Q: A tyrosine on one of the target's loops meets several side chains from a nanobody's CDR2. The target is a lipocalin-like domain-containing protein from Dyadobacter.

Its sequence is: MKKTLFILTFLAFVQCRESRKVDPEPLPEIASIAGKWRVIAYSRASGDSLITDTVTTENAAFYVFRYDGVLVNENGYRPCCLPQNYFLNENFFEAKPLKPVESDPACQYVYCGGCPEMTLTTPTADNLLMETCKGTYTSLVREK

The starting nanobody is: EVQLVESGGGLVQAGGSLRLSCVASGILSPDAPRAWYRQPPGNERDWVATIAGGNTAYADSVKGRFTVSRDNAKNTLYLQMNSLEPEDTATYYCWDIFFAIWGQGTLVTVSS

Backbone model:
Amino acid sequence: MKKTLFILTFLAFVQCRESRKVDPEPLPEIASIAGKWRVIAYSRASGDSLITDTVTTENAAFYVFRYDGVLVNENGYRPCCLPQNYFLNENFFEAKPLKPVESDPACQYVYCGGCPEMTLTTPTADNLLMETCKGTYTSLVREK
Amino acid sequence: EVQLVESGGGLVQAGGSLRLSCVASGILSPDAPRAWYRQPPGNERDWVATIAGGNTAYADSVKGRFTVSRDNAKNTLYLQMNSLEPEDTATYYCWDIFFAIWGQGTLVTVSS
């Protein structure tokens, strides 16, 4: 009887797990980019020049780097045509989802002539430069 | 400046039709994949339709009623909306898939 009571007490403890809704701290490798970012400009090389087209705040898209380093859009989906693995300040990172993520349904029939590499640099704590094809850049600011 | 500008929204009775337009400017290619989204009042932005490489796709809620098309010479995306229902009431947004840029939106109100 005492052994059976101990087993029942142990099972009750295992069954009383609290649901966790708060995301953990970001992985150390991507902590500098974790959070929400707003697109402010697109730039491309043209000969020796860089041509920049600005984006107004009203038209801006947002990207989120999750605590696990997965890149999602503002609806929590994977964006079309962006790789899941990237270089952050010259260090390679392979984003492995720690919570579920789906592709954006808008991506149906989109053929990405895709550049295989995304390079991220952080000139400041609140500025992000994304290069998705050689010589093609997206400038972002941290959304407060 | 890179822009998408929607127009053609308004008030329409249930069963009616509207055609939305979205004019692209700047470095946005006329051939780039484009989408329509909508944001019902108090809700998140939902995908409506995509046009890419001669193909179209639609959310189940709009299939058979809505048609996405484009005129590359005018760099303009269209959404023909037929058999409108009160549940179609939303702000409609144009989206460029490659550049990931929104238009400012155009309001469609469908009265019963």

How should I read the effect of each mutation?

A: The structures are computed rather than measured, so every effect on binding is a prediction too. Each round compares a mutated binder with the parent, the best design so far. Numbering runs sequentially along each chain, without an antibody scheme.

Q: In the binder's CDR1, Pro33 rests against the target's Val110. What does tryptophan in place of Pro33 do?

A: It is predicted to be very harmful. The variant has no reliable placement on the target, so its contacts are unknown. The large indole may not fit where the compact proline does.

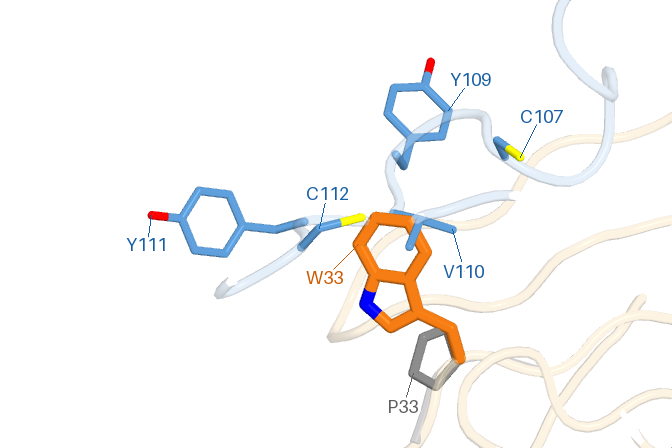
Tryptophan (orange) in place of Pro33 (gray), with the variant laid onto the parent's pose and target residues including Tyr109, Val110 and Tyr111 in blue. Dashes in these pictures mark polar contacts in a single prediction; the text goes by what most predictions agree on, which may be fewer bonds.

Q: What about alanine in place of Asn55, a CDR2 residue that touches that loop tyrosine, the target's Tyr109?

A: A large predicted loss, and the binding pose becomes uncertain. Alanine may be too short to reach the tyrosine ring.

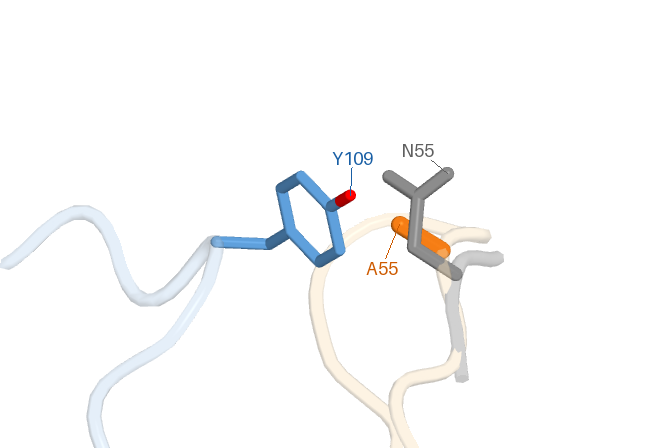
Alanine in place of Asn55, with the target's Tyr109.

Q: Back at the contact with the target's Val110, how does arginine in place of Pro33 fare?

A: It is predicted to bind much worse, with no dependable pose. Arginine and tryptophan differ chemically, but both are large and lack proline's backbone constraint, so size or loop shape probably matters.

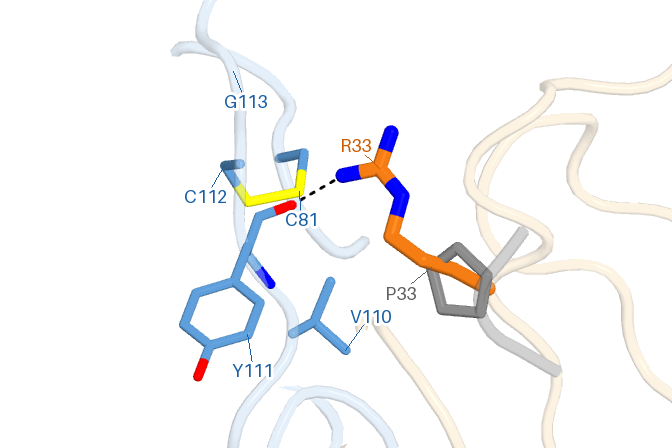
Arginine in place of Pro33, with the target's Cys81, Val110 and Tyr111.

Q: Ala57 in CDR2 lies against the target's Gln108 and Tyr109. What happens with glutamine in place of Ala57?

A: The mutation is predicted to be very harmful. No convincing complex emerges, though a plausible reason is that a space suited to a methyl group cannot take a longer, polar side chain.

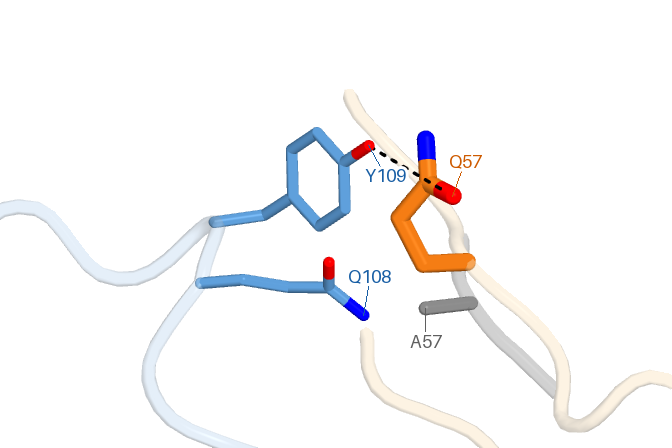
Glutamine in place of Ala57, with the target's Gln108 and Tyr109.

Q: And leucine in place of Ile27, where CDR1 meets the target's Arg44?

A: It is predicted to be harmless but no real help, so the parent stays. Leucine keeps that contact and also reaches the target's Asp53. Exchanging similar hydrocarbons probably changes little beside these charged residues.

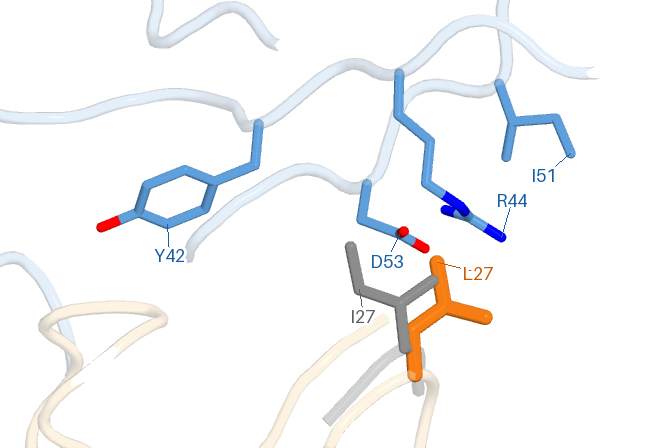
Leucine in place of Ile27, with the target's Arg44 and Asp53.

Q: In CDR3, Phe98 sits against the target's Cys81. What comes of tryptophan in place of Phe98?

A: This variant is predicted to bind better and becomes the parent. Trp98 lies against the target's Tyr111 and hydrogen bonds to its backbone. The indole has an NH donor that phenylalanine lacks, which likely explains the gain.

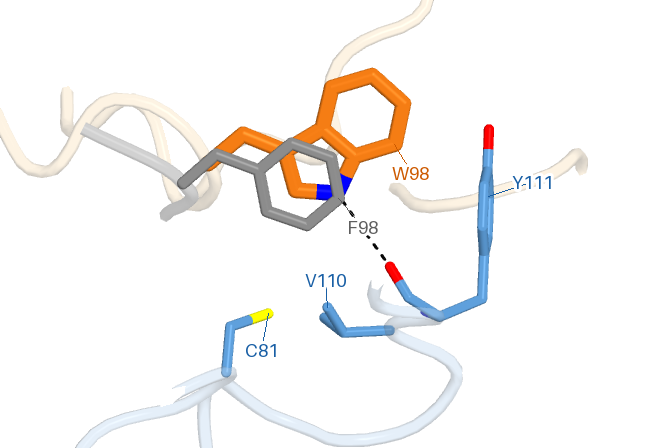
Tryptophan in place of Phe98, with the target's Cys81, Val110 and Tyr111.

Q: With Trp98 carried forward, what about asparagine in place of Ile27, which still touches the target's Arg44?

A: A predicted gain, and it is kept. Asn27 only grazes Arg44, so the contacts in this round do not explain the result. A small polar amide may suit the charged surroundings better than isoleucine or leucine.

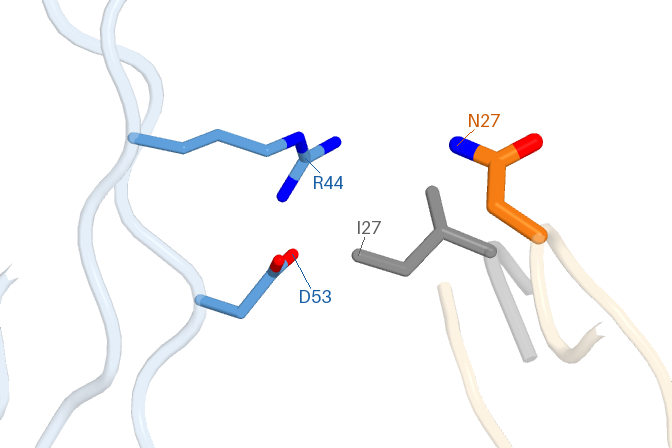
Asparagine in place of Ile27, with the target's Arg44 and Asp53.

Q: The backbone of Ala100 in CDR3 hydrogen bonds to the target's Tyr42. What does proline in place of Ala100 do?

A: It is predicted to be helpful, and joins Trp98 and Asn27 in the parent. Pro100 retains the hydrogen bond and sets its ring against Tyr42. That added contact, perhaps with a stiffer loop, is the likely benefit.

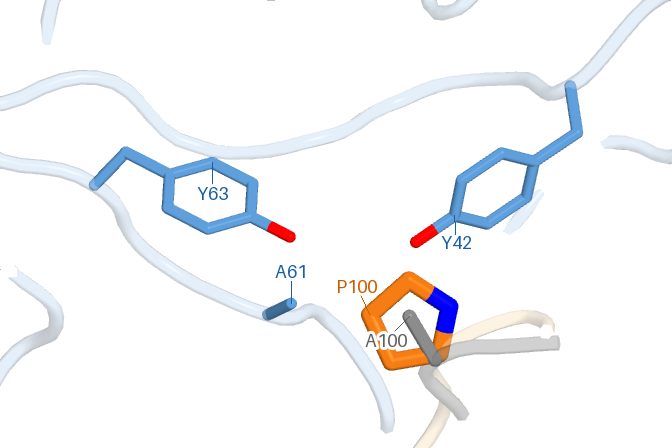
Proline in place of Ala100, with the target's Tyr42, Ala61 and Tyr63.

Q: Ala52 in CDR2 touches the target's Tyr109 and Val110. How does leucine in place of Ala52 compare?

A: It is predicted to bind much more weakly. Leucine contacts Val110 but not Tyr109, and elsewhere the binder's Phe99 parts from the target's Asp53. The extra bulk may push the binder out of position.

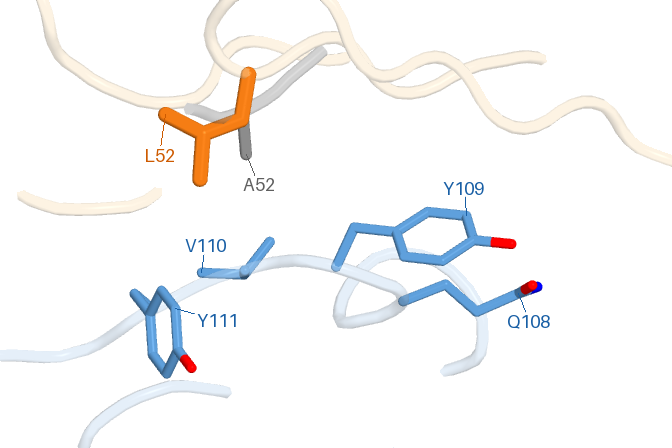
Leucine in place of Ala52, with the target's Gln108 through Tyr111.

Q: Thr50, also in CDR2, rests on the target's Ala106 and hydrogen bonds to its backbone. What about glutamine in place of Thr50?

A: The predicted loss is large, and the binder cannot be placed with any certainty. Glutamine can form hydrogen bonds too, but its amide probably sits too far out to replace threonine's hydroxyl.

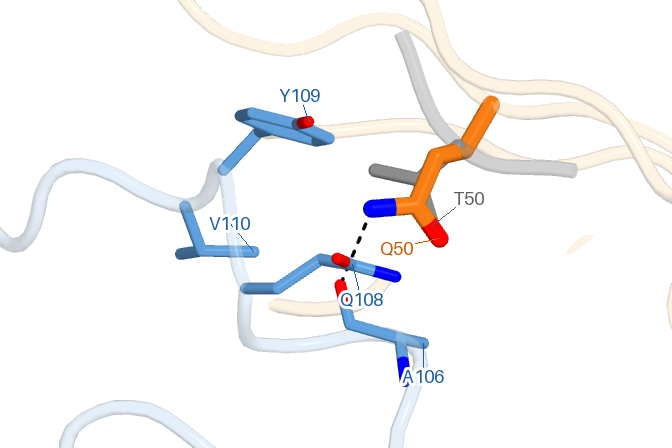
Glutamine in place of Thr50, with the target's Ala106, Gln108, Tyr109 and Val110.

Q: What happens with glutamine in place of Pro100, whose ring and backbone both engage the target's Tyr42?

A: It is predicted to bind far worse. Gln100 keeps the backbone bond, hydrogen bonds to the target's Tyr63 and Cys80 backbone, and touches its Leu82. The binder's Asn27 and Phe99 also gain hydrogen bonds, to the target's Arg44 and Tyr42 respectively. These additions apparently cannot make up for proline's rigidity and its fit against Tyr42.

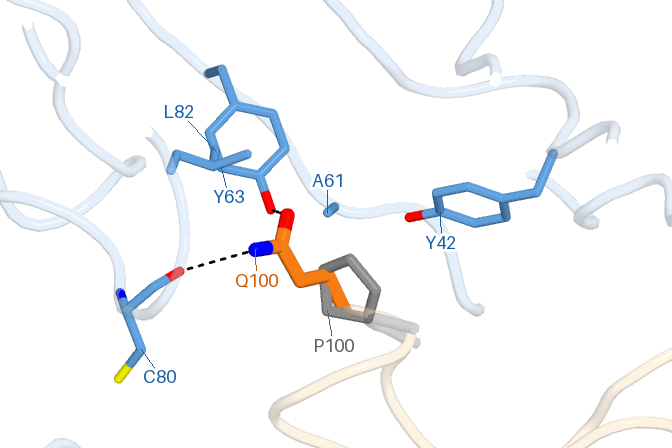
Glutamine in place of Pro100, with the target's Tyr42, Tyr63, Cys80 and Leu82.

Q: Ile97 in CDR3 contacts the target's Cys80 and Val110. And tyrosine in place of Ile97?

A: That is predicted to be harmful, though less so than the previous mutation. Tyrosine keeps both partners, but the binder's Tyr37 loses the target's Ala106, its Trp47 loses the target's Pro105, and its Thr50 no longer hydrogen bonds to Ala106. The larger ring may lever the binder away from that stretch.

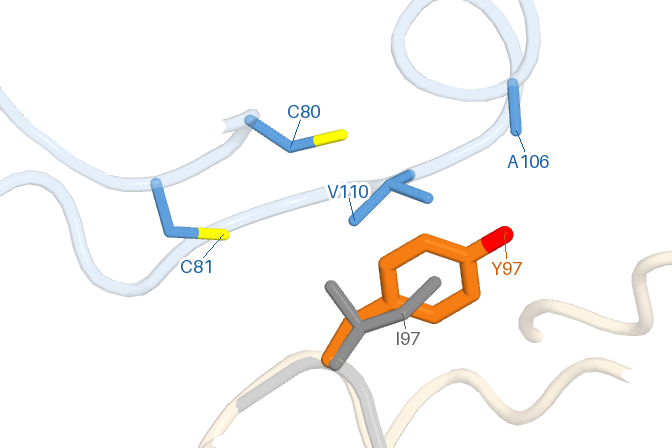
Tyrosine in place of Ile97, with the target's Cys80, Cys81, Ala106 and Val110.

Q: What about glutamate in place of Ala52, at the contact with the target's Tyr109 and Val110?

A: A large predicted loss. Glu52 touches Val110 and hydrogen bonds to the target's Tyr111 backbone, while the binder's Asn27 and Trp102 gain contacts with the target's Asp53 and Glu74. However, binder positions 52 and 55 both lose Tyr109, and Thr50 no longer rests on the target's Ala106. As with leucine, the side chain seems too big, and burying a charge may add to the cost.

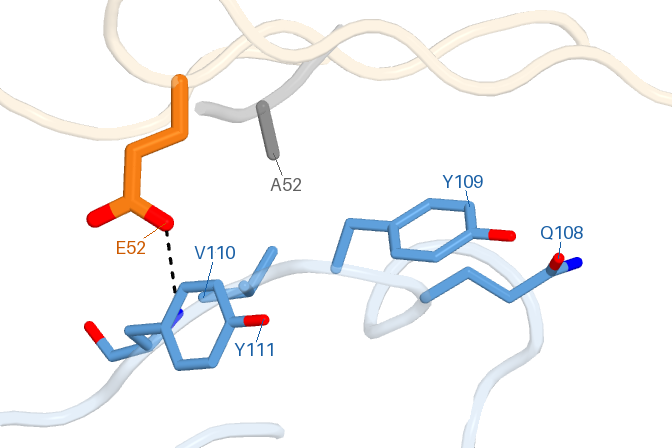
Glutamate in place of Ala52, with the target's Gln108 through Tyr111.

Q: How does aspartate in place of Pro100 fare, where the ring lies against the target's Tyr42?

A: It is predicted to be very harmful. Asp100 keeps the backbone bond and adds a hydrogen bond to the target's Tyr63, but no longer lies against Tyr42. The binder's Arg45 loses its salt bridge to the target's Glu74, and its Trp95 trades the target's Ala61 for Ala106, which its Ile97 now also touches. Together with glutamine, this suggests that proline's shape matters more than extra polar bonds.

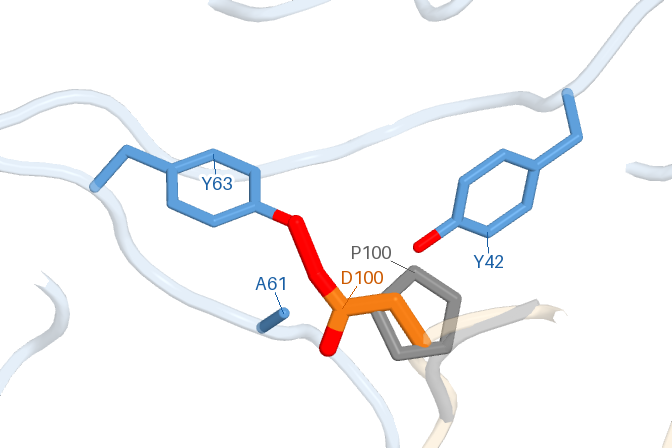
Aspartate in place of Pro100, with the target's Tyr42, Ala61 and Tyr63.

Q: What does phenylalanine in place of Asn55 do at the contact with the target's Tyr109?

A: It is predicted to bind about as well, and the parent is unchanged. Phe55 also leans on Tyr109. Given the alanine result, this position seems to need enough reach to meet the tyrosine, whether polar or aromatic.

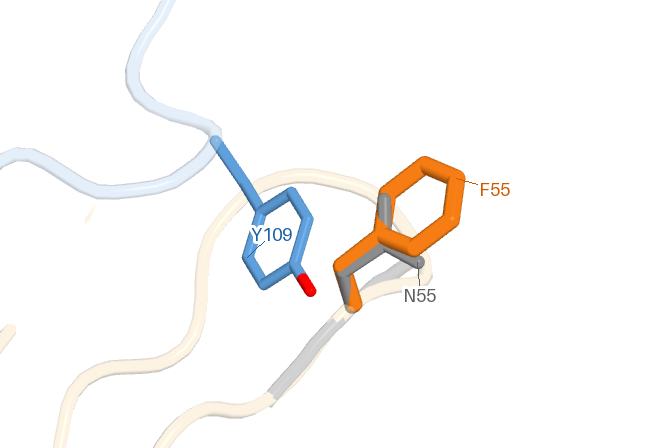
Phenylalanine in place of Asn55, with the target's Tyr109.

Q: And glycine in place of Thr50, which touches and hydrogen bonds to the target's Ala106?

A: The variant is predicted to bind much more weakly. Gly50 makes no lasting contact, the binder's Tyr37 loses Ala106, and its Arg45 loses the target's Glu74 and Asn75. New contacts appear elsewhere, including the binder's Trp47 with the target's Tyr109, suggesting a shifted pose. With glutamine also disfavored, threonine's short reach and hydroxyl probably help seat the binder.

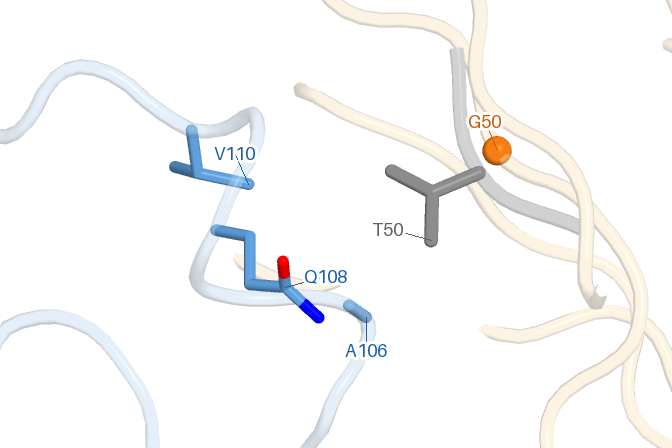
Glycine in place of Thr50, with the target's Ala106, Gln108 and Val110.

Q: Which design comes out best overall?

A: The one with asparagine in place of Ile27, tryptophan in place of Phe98 and proline in place of Ala100. It is predicted to bind much more tightly than the starting nanobody. Its interface is modelled with confidence, and in that model its Asn27 hydrogen bonds to the target's Asp53.

Its sequence is: EVQLVESGGGLVQAGGSLRLSCVASGNLSPDAPRAWYRQPPGNERDWVATIAGGNTAYADSVKGRFTVSRDNAKNTLYLQMNSLEPEDTATYYCWDIWFPIWGQGTLVTVSS

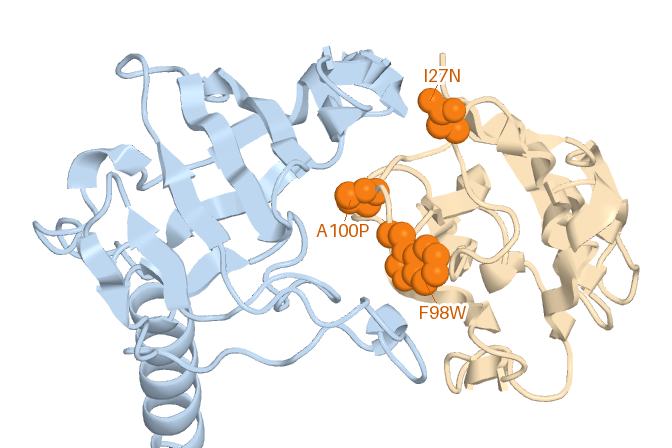
The whole final complex, with the target in pale blue, the binder in pale orange and the mutated side chains as orange spheres.

Q: So what does this target want from a binder?

A: Along the target's stretch from Ala106 to Tyr111, the predictions favor a close fit: compact binder residues at Pro33, Ala52 and Ala57, a short hydrogen bond donor at Thr50, isoleucine over tyrosine at 97, and enough length at 55 to reach the target's Tyr109. They also favor an aromatic donor at 98 for the target's Tyr111 backbone, proline at 100 against its Tyr42, and a small polar residue at 27 near its Arg44 and Asp53.

The binder's framework residues Tyr37, Arg45, Trp47 and Trp102 also carry the modelled interface, though no round tests them. The predictions argue against adding bulk at the compact positions, trimming 50 or 55, and trading Pro100 for a polar side chain, even when new hydrogen bonds appear.